Redesigning a nanobody against a PepSY domain protein

The residue that stands out at this site is a phenylalanine on one of the target's strands, part of a greasy patch shared with a neighboring helix and bordered by polar and acidic side chains. The target is a PepSY domain-containing protein from Pseudomonadota, possibly just one domain of it, and the binder is a 124-residue nanobody. All structures and binding outcomes here come from computation, with nothing measured in the lab.

Target sequence: MKIRYIAVATAALLFTGAAVAGPQCTDAPQSEWMSQDTMKQNLDDQGYTIKKFKVTSGNCYEIYGMDKGGVKVEIYFNPVNGEVIKEERDD

Starting nanobody: QVKLEESGGGSVQTGGSLRLTCAASGRTSRIKIMGWFRQAPGKEREFVSGINLKSGSTGYADSVKGRFTISRDNAKNTVDLQMNSLKPEDTAIYYCAASLSSSGMTRPILYFYWGQGTQVTVSS

A model of the two together, with the target as the first chain:
Amino acid sequence: MKIRYIAVATAALLFTGAAVAGPQCTDAPQSEWMSQDTMKQNLDDQGYTIKKFKVTSGNCYEIYGMDKGGVKVEIYFNPVNGEVIKEERDD
Amino acid sequence: QVKLEESGGGSVQTGGSLRLTCAASGRTSRIKIMGWFRQAPGKEREFVSGINLKSGSTGYADSVKGRFTISRDNAKNTVDLQMNSLKPEDTAIYYCAASLSSSGMTRPILYFYWGQGTQVTVSS
């Protein structure tokens, strides 16, 4: 009589995540993005003051500036649809 | 680009009704949310109502709940705002707006397409 023991080895999955330098906004090609001028004009029309505008490595429109009330803001937009991905306020 | 045109504004007595219509034209297939905002003199632009064009889910500012109804006609690319039981406090320029994002219905910053506005005046 042979008794077979099946040892169930529980493998602990070690996930090593890469550090993400900044937000990821889109994988869409730039041909699908709203123009920078459209974004800037809309923010200006809503009373924002844009101090710096840049395209990030995560394919975001990042702005540094002030909102309508003069509060310092840093906002990351998805350039395809204008969604706010990250927002920091100094209030 | 997307173009929004409002219609249906005007003057009415307290307790009256108006129906606003917003027609969207151009590249409308990517619009996720259409909304109504209003701005009275000396006040900030405020959210009134919005609708998710796919799900039909709606949102209302507390000041208009039970009095205003938003509806959509996806075949015509229009959104209507039925305004009943109007009060002098509802006097404002009403703006239609469109968002390509499905989140943040009440935040003006998420709307990148705006109409020119239509005046609604409610007299005592």

Numbering runs sequentially along each chain, without any antibody scheme. The starting model binds mainly through CDR3. Binder Ile109 lies against target Leu43, Tyr48 and that phenylalanine, Phe77, while binder Phe112 sits among target Met34, Met39, Asn42, Phe77 and Gly82. Other CDR3 residues reach the target's Asn81 to Val84 loop, its Glu87, and Asn42 and Gln46 on its helix. A script picks the replacements, all in the binder, and each variant is compared with the parent, meaning the best design so far.

1. If I had to sum up the prediction for Leu100Asn in a word, it'd be worse. In the parent, this CDR3 leucine rests against target Asn81. With asparagine there, the model cannot place the nanobody reliably, so there are no new contacts to inspect. Pairing two amides may sound attractive, but my inference is that the leucine's nonpolar surface serves this spot or the loop's shape better. Leu100 stays.

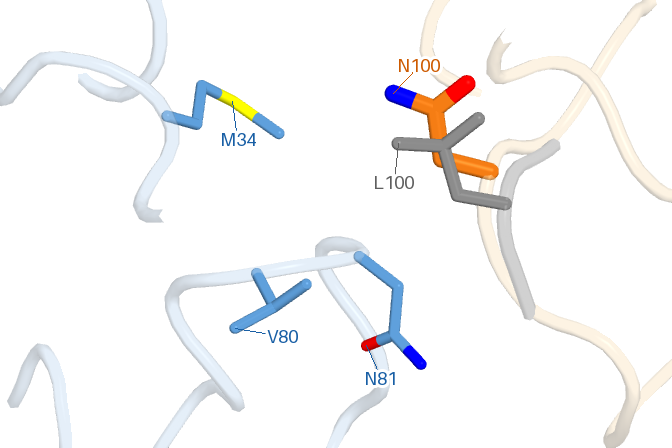
Leu100Asn near target Met34, Val80 and Asn81, with the old side chain in gray, the new one in orange and target residues in blue. These views use one predicted model apiece and draw its polar contacts as dashes; the description keeps to bonds found in a majority of the models.

2. Following Leu110Gln, the nanobody is predicted to bind the target more strongly. The CDR3 leucine lies against target Glu83 and Val84, whereas the glutamine holds no consistent contact in this model. Meanwhile, binder Ser103 comes to touch target Glu83. A polar side chain may be more comfortable than leucine beside an acidic residue, though the contacts alone don't really explain the gain. This variant becomes the parent.

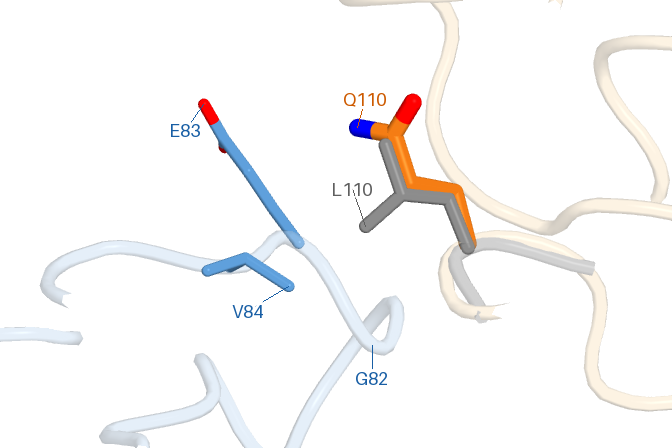
Leu110Gln beside target Gly82, Glu83 and Val84.

3. The Arg30Asn variant probably binds about as well as the parent, going by the prediction. Arg30, in CDR1, donates a hydrogen bond to the backbone of target Val80, and the shorter asparagine makes no lasting contact. That bond seems to be worth little, as is common where water can readily take over. The parent keeps Arg30.

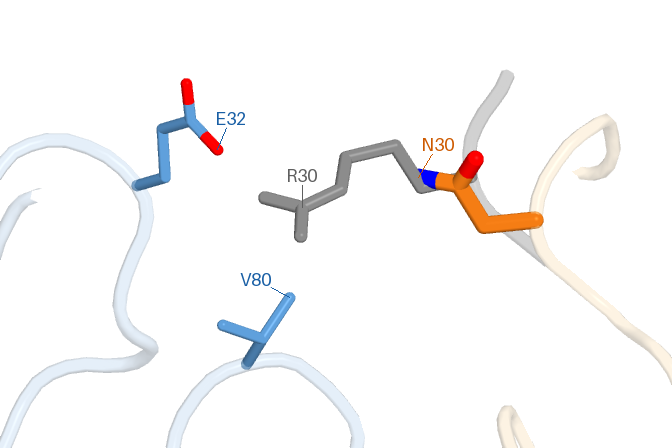
Arg30Asn with target Glu32 and Val80.

4. For Arg30Thr/Phe112Ser, the model expects binding to fall. The parent has the Arg30 bond to target Val80, plus the Phe112 ring against target Met34, Met39 and Gly82, while the variant has no dependable binding position. I suspect Phe112Ser, since serine cannot fill the space of a ring and Arg30 has just proved replaceable by asparagine. Neither replacement is tested alone, though, and both are dropped.

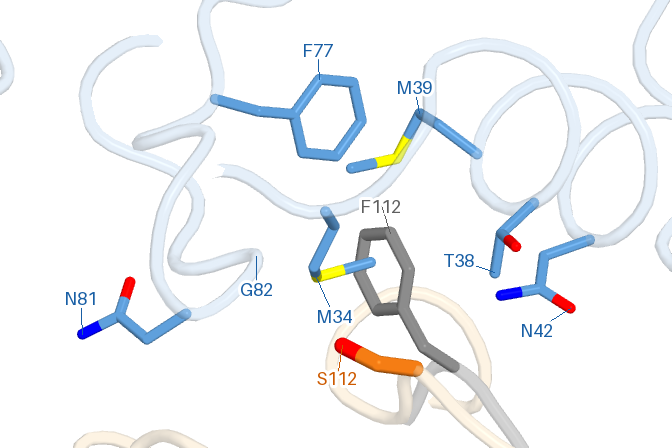
Phe112Ser amid target Met34, Thr38, Met39, Asn42, Phe77 and Gly82.

5. It seems that Ser101Lys, placed in the parent, is strongly unfavorable to predicted binding. The small CDR3 serine fits against target Asn81 and Glu83, and with lysine the model no longer settles on a complex. A positive charge near a glutamate looks sensible on paper, but it only helps if the side chain has room, and here it probably doesn't. Ser101 stays for the next variant.

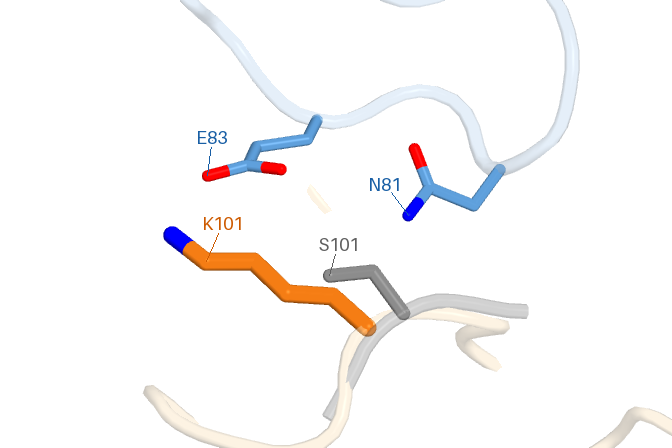
Ser101Lys next to target Asn81 and Glu83.

6. Upon Pro108Met, the complex is predicted to form much more readily. Either residue at this CDR3 position makes a backbone hydrogen bond to target Gln46, so the differences lie elsewhere. Binder Ile109 gains a backbone hydrogen bond to target Asn42, binder Arg107 settles against target Val84, and framework Glu44 forms a salt bridge with target Lys68. Binder Ser103 loses its touch on target Glu83, and binder Trp114 its hydrogen bond to target Asn42. Proline restricts the backbone, so removing it plausibly lets the loop seat better. This is the new parent.

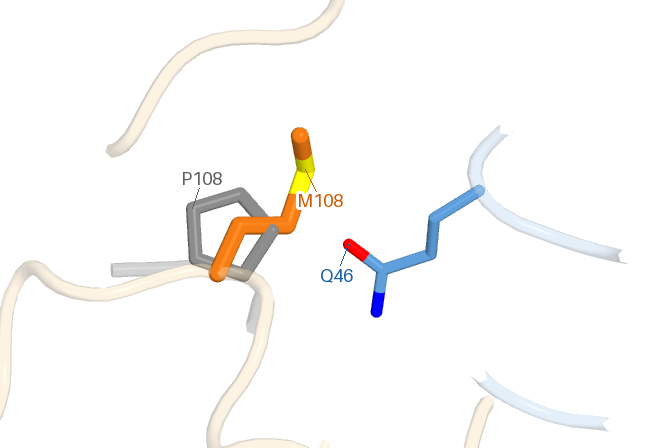
Pro108Met beside target Gln46.

7. In a couple of words, the prediction for Tyr111His is much worse. Tyr111, in CDR3, makes a backbone hydrogen bond to target Asn42, while histidine only grazes target Asn42 and Gln46. The newly gained contacts of binder Ile109 with target Asn42 and binder Arg107 with target Val84 also go. Histidine has the same backbone atoms to offer, so I infer that the tyrosine side chain helps hold the loop in position. Tyr111 is retained.

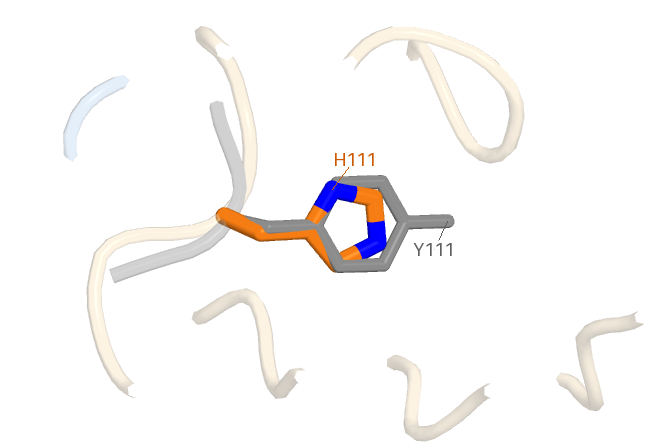
Tyr111His, with no target residue near enough to be drawn.

8. Following Met34Ile/Ser101Ala, the nanobody is expected to bind more strongly. The binder's residue 34, in CDR1, has no regular contact with the target as either methionine or isoleucine. Alanine at 101 touches target Glu83 just as serine does, and binder Phe112 adds a contact with target Thr38. The serine hydroxyl appears dispensable, and isoleucine might adjust the nanobody's internal packing, but the credit can't be divided between them. Both replacements go into the parent.

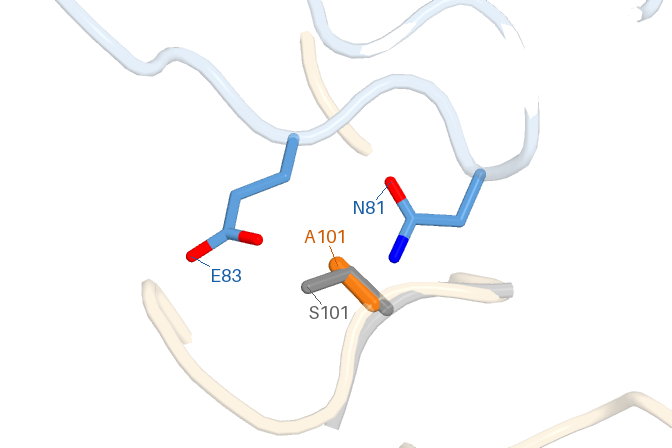
Ser101Ala with target Asn81 and Glu83.

9. The Ala101Val variant probably binds far worse, according to the model. Valine keeps the contact with target Glu83 and adds target Asn81, but the rest of CDR3 shifts. Binder Ser103 loses a hydrogen bond to target Glu83, and binder Arg107 leaves target Val84. Binder Ile109 moves its backbone bond from target Asn42 to Gln46 and touches Val84, while binder Tyr111 bonds to Asn42. Extra contacts can accompany a poorer fit, and the branched side chain likely wedges the loop out of place. Ala101 stays.

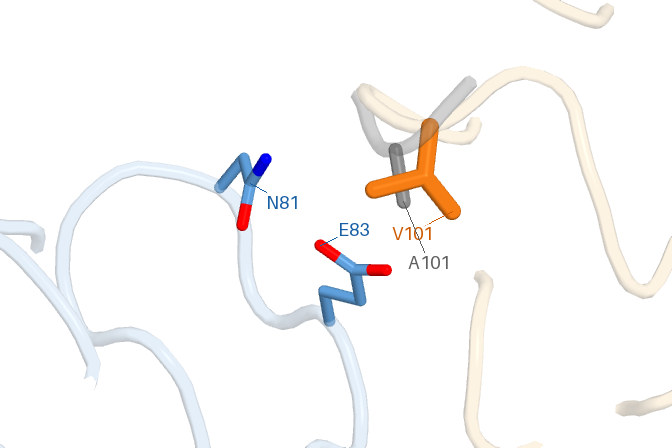
Ala101Val against target Asn81 and Glu83.

10. For Ala101Lys/Phe112Ile, the model expects binding to fall sharply. In the parent, Ala101 meets target Glu83, and Phe112 is surrounded by target Met34, Thr38, Met39, Asn42 and Gly82. The variant yields no trustworthy pose. Isoleucine is hydrophobic but lacks the ring's broad, flat face. Still, lysine at 101 was very damaging alone in an earlier parent, so this says little about position 112. Neither is kept.

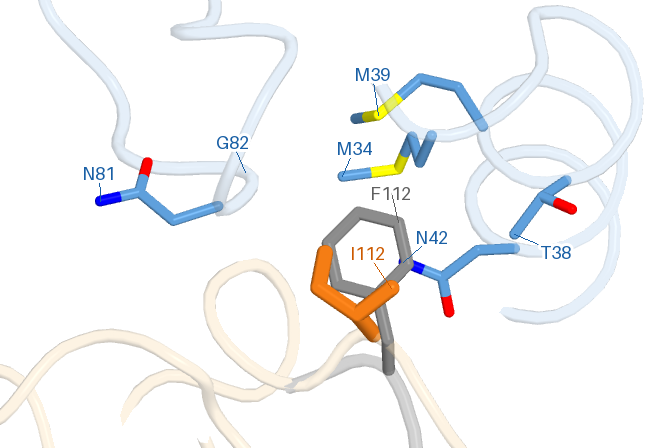
Phe112Ile among target Met34, Thr38, Met39, Asn42, Asn81 and Gly82.

11. It seems that Arg107Lys is inconsequential for predicted binding. The CDR3 arginine leans on target Val84 and forms a salt bridge with target Glu87. Lysine loses the bridge and merely brushes Val84. That particular ion pair apparently contributes little, although lysine may preserve a looser attraction to this acidic part of the target. The parent keeps Arg107.

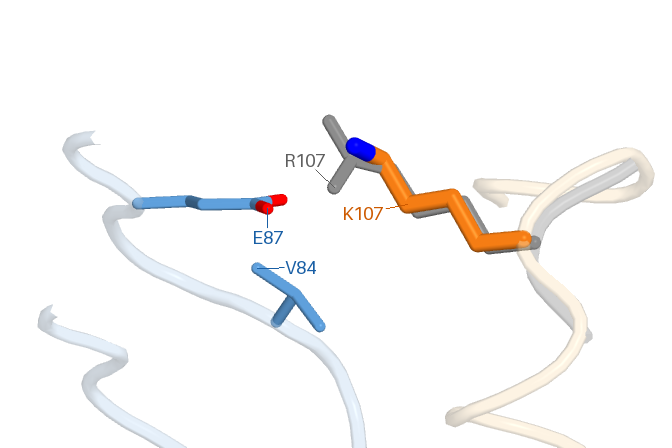
Arg107Lys near target Val84 and Glu87.

12. Upon Ala101Leu/Tyr111Gln, the complex is predicted to form far less readily. The parent has Ala101 against target Glu83 and the Tyr111 backbone now bonded to target Gln46, but the variant cannot be placed with any certainty. Leucine may crowd position 101, and glutamine may not support the loop as tyrosine does. Either would fit the earlier single replacements, and both are discarded.

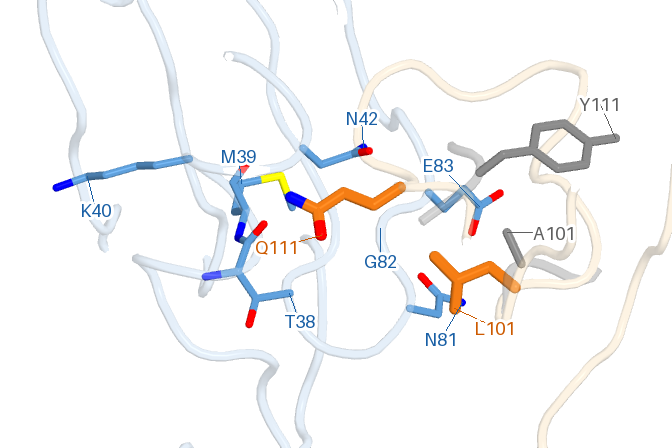
Ala101Leu/Tyr111Gln laid onto the parent's pose, with target residues including Met39, Asn42, Asn81 and Glu83.

13. Summing up Ile109Pro briefly, the prediction is much worse. The CDR3 isoleucine touches target Leu43, Gln46, Tyr48 and Phe77, and its backbone bonds to target Asn42. Proline keeps that bond and the aromatic neighbors but loses Leu43 and Gln46, while binder Gln110 stops resting on target Val84. The compact ring probably underfills the greasy patch and may also strain the loop. Ile109 remains.

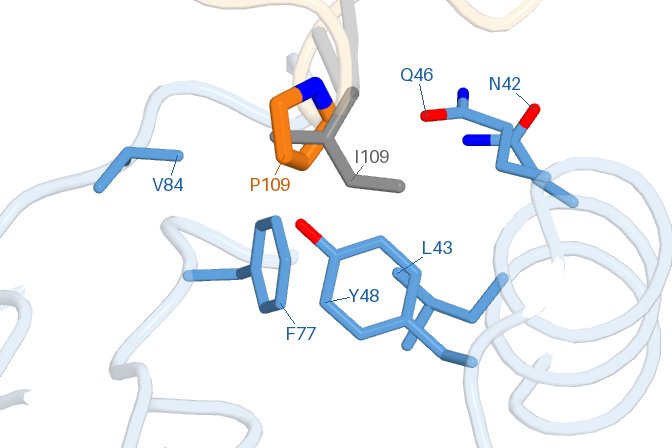
Ile109Pro with target Asn42, Leu43, Gln46, Tyr48, Phe77 and Val84.

14. Following Ala101Thr/Gln110Trp, the nanobody is predicted to bind much more weakly. Threonine still touches target Glu83. In this parent, Gln110 lies along target Glu83 and Val84 and hydrogen bonds to the Val84 backbone, whereas tryptophan only skims Val84. Binder Ser103 and Ile109 lose their bonds to target Glu83 and Asn42, and binder Arg107 leaves target Val84 and nears the like-charged target Arg89. New contacts of binder Ile109 with target Val84 and binder Phe112 with target Phe77 don't compensate. The shift resembles that with valine at 101, so branched threonine is as plausible a cause as bulky tryptophan. The parent is unchanged.

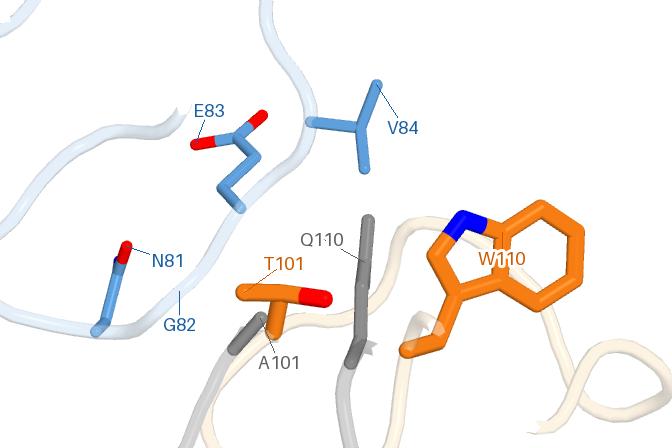
Ala101Thr/Gln110Trp along target Asn81, Gly82, Glu83 and Val84.

15. The Tyr111Asp/Phe112Ile variant probably binds far worse, as modelled. The parent uses these positions for the backbone bond to target Gln46 and the ring contacts around target Met34 and Met39. Without the aromatic pair, no convincing complex emerges. Lost packing and an added negative charge near an acidic target could both contribute, and I can't separate them. Both aromatics stay.

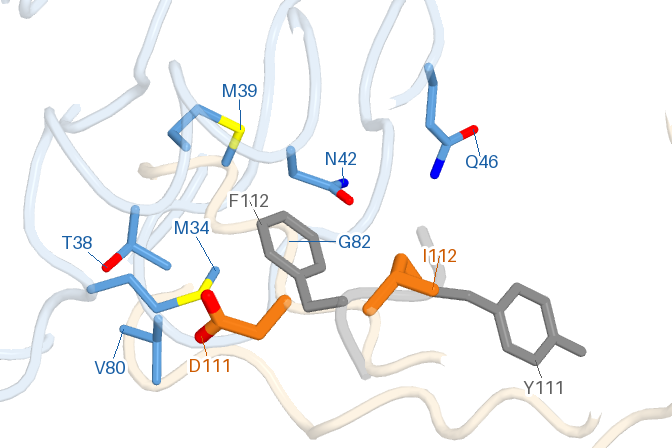
Tyr111Asp/Phe112Ile laid onto the parent's pose, with target residues including Met34, Met39, Asn42 and Gln46.

16. For Leu100Phe/Arg107Gly, the model expects binding to drop steeply. Phenylalanine touches target Asn81 as leucine does, while glycine gives up the contacts with target Val84 and Glu87. Since lysine at 107 is tolerated without the salt bridge, losing that bridge is an unlikely full explanation. Glycine may loosen the loop or remove a useful charge, or phenylalanine may fit poorly. Neither is carried forward.

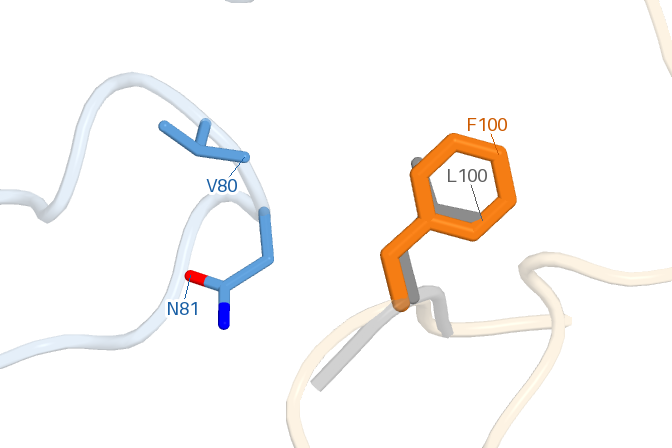
Leu100Phe beside target Val80 and Asn81.

The best design overall is variant 8, carrying Met34Ile/Ser101Ala/Pro108Met/Leu110Gln. It is predicted to bind far better than the starting nanobody, with a confidently modelled interface.

Final sequence: QVKLEESGGGSVQTGGSLRLTCAASGRTSRIKIIGWFRQAPGKEREFVSGINLKSGSTGYADSVKGRFTISRDNAKNTVDLQMNSLKPEDTAIYYCAASLASSGMTRMIQYFYWGQGTQVTVSS

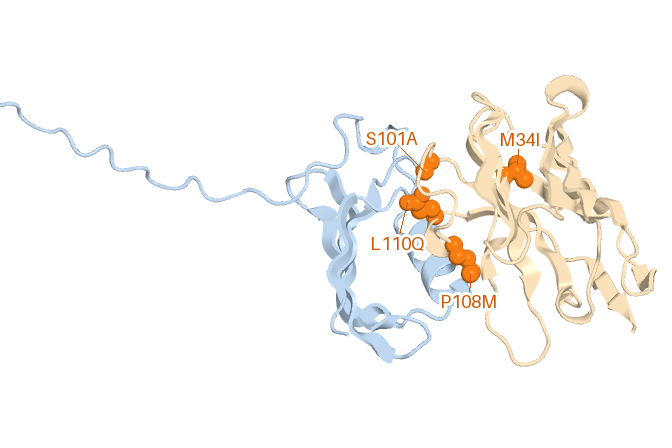
The whole final complex, with the target in pale blue, the binder in pale orange and side chains that differ from the start as orange spheres.

So what does this target want? The predictions favor a CDR3 that covers its hydrophobic surface, with isoleucine at binder position 109 against target Leu43, Tyr48 and Phe77. Phenylalanine at 112, against target Met34 and Met39, also looks worth keeping, though it is only ever replaced alongside something else. Methionine over proline at 108, and tyrosine at 111, appear to help the binder's backbone meet target Asn42 and Gln46.

Along the target's Asn81 to Val84 loop, the predictions favor leucine at binder position 100, tiny alanine or serine at 101, and polar glutamine at 110. Binder position 107 accepts arginine or lysine, and the hydrogen bond from binder Arg30 seems optional. They argue against anything long or branched at 101, proline at 108 or 109, asparagine at 100, and giving up the aromatic residues at 111 and 112.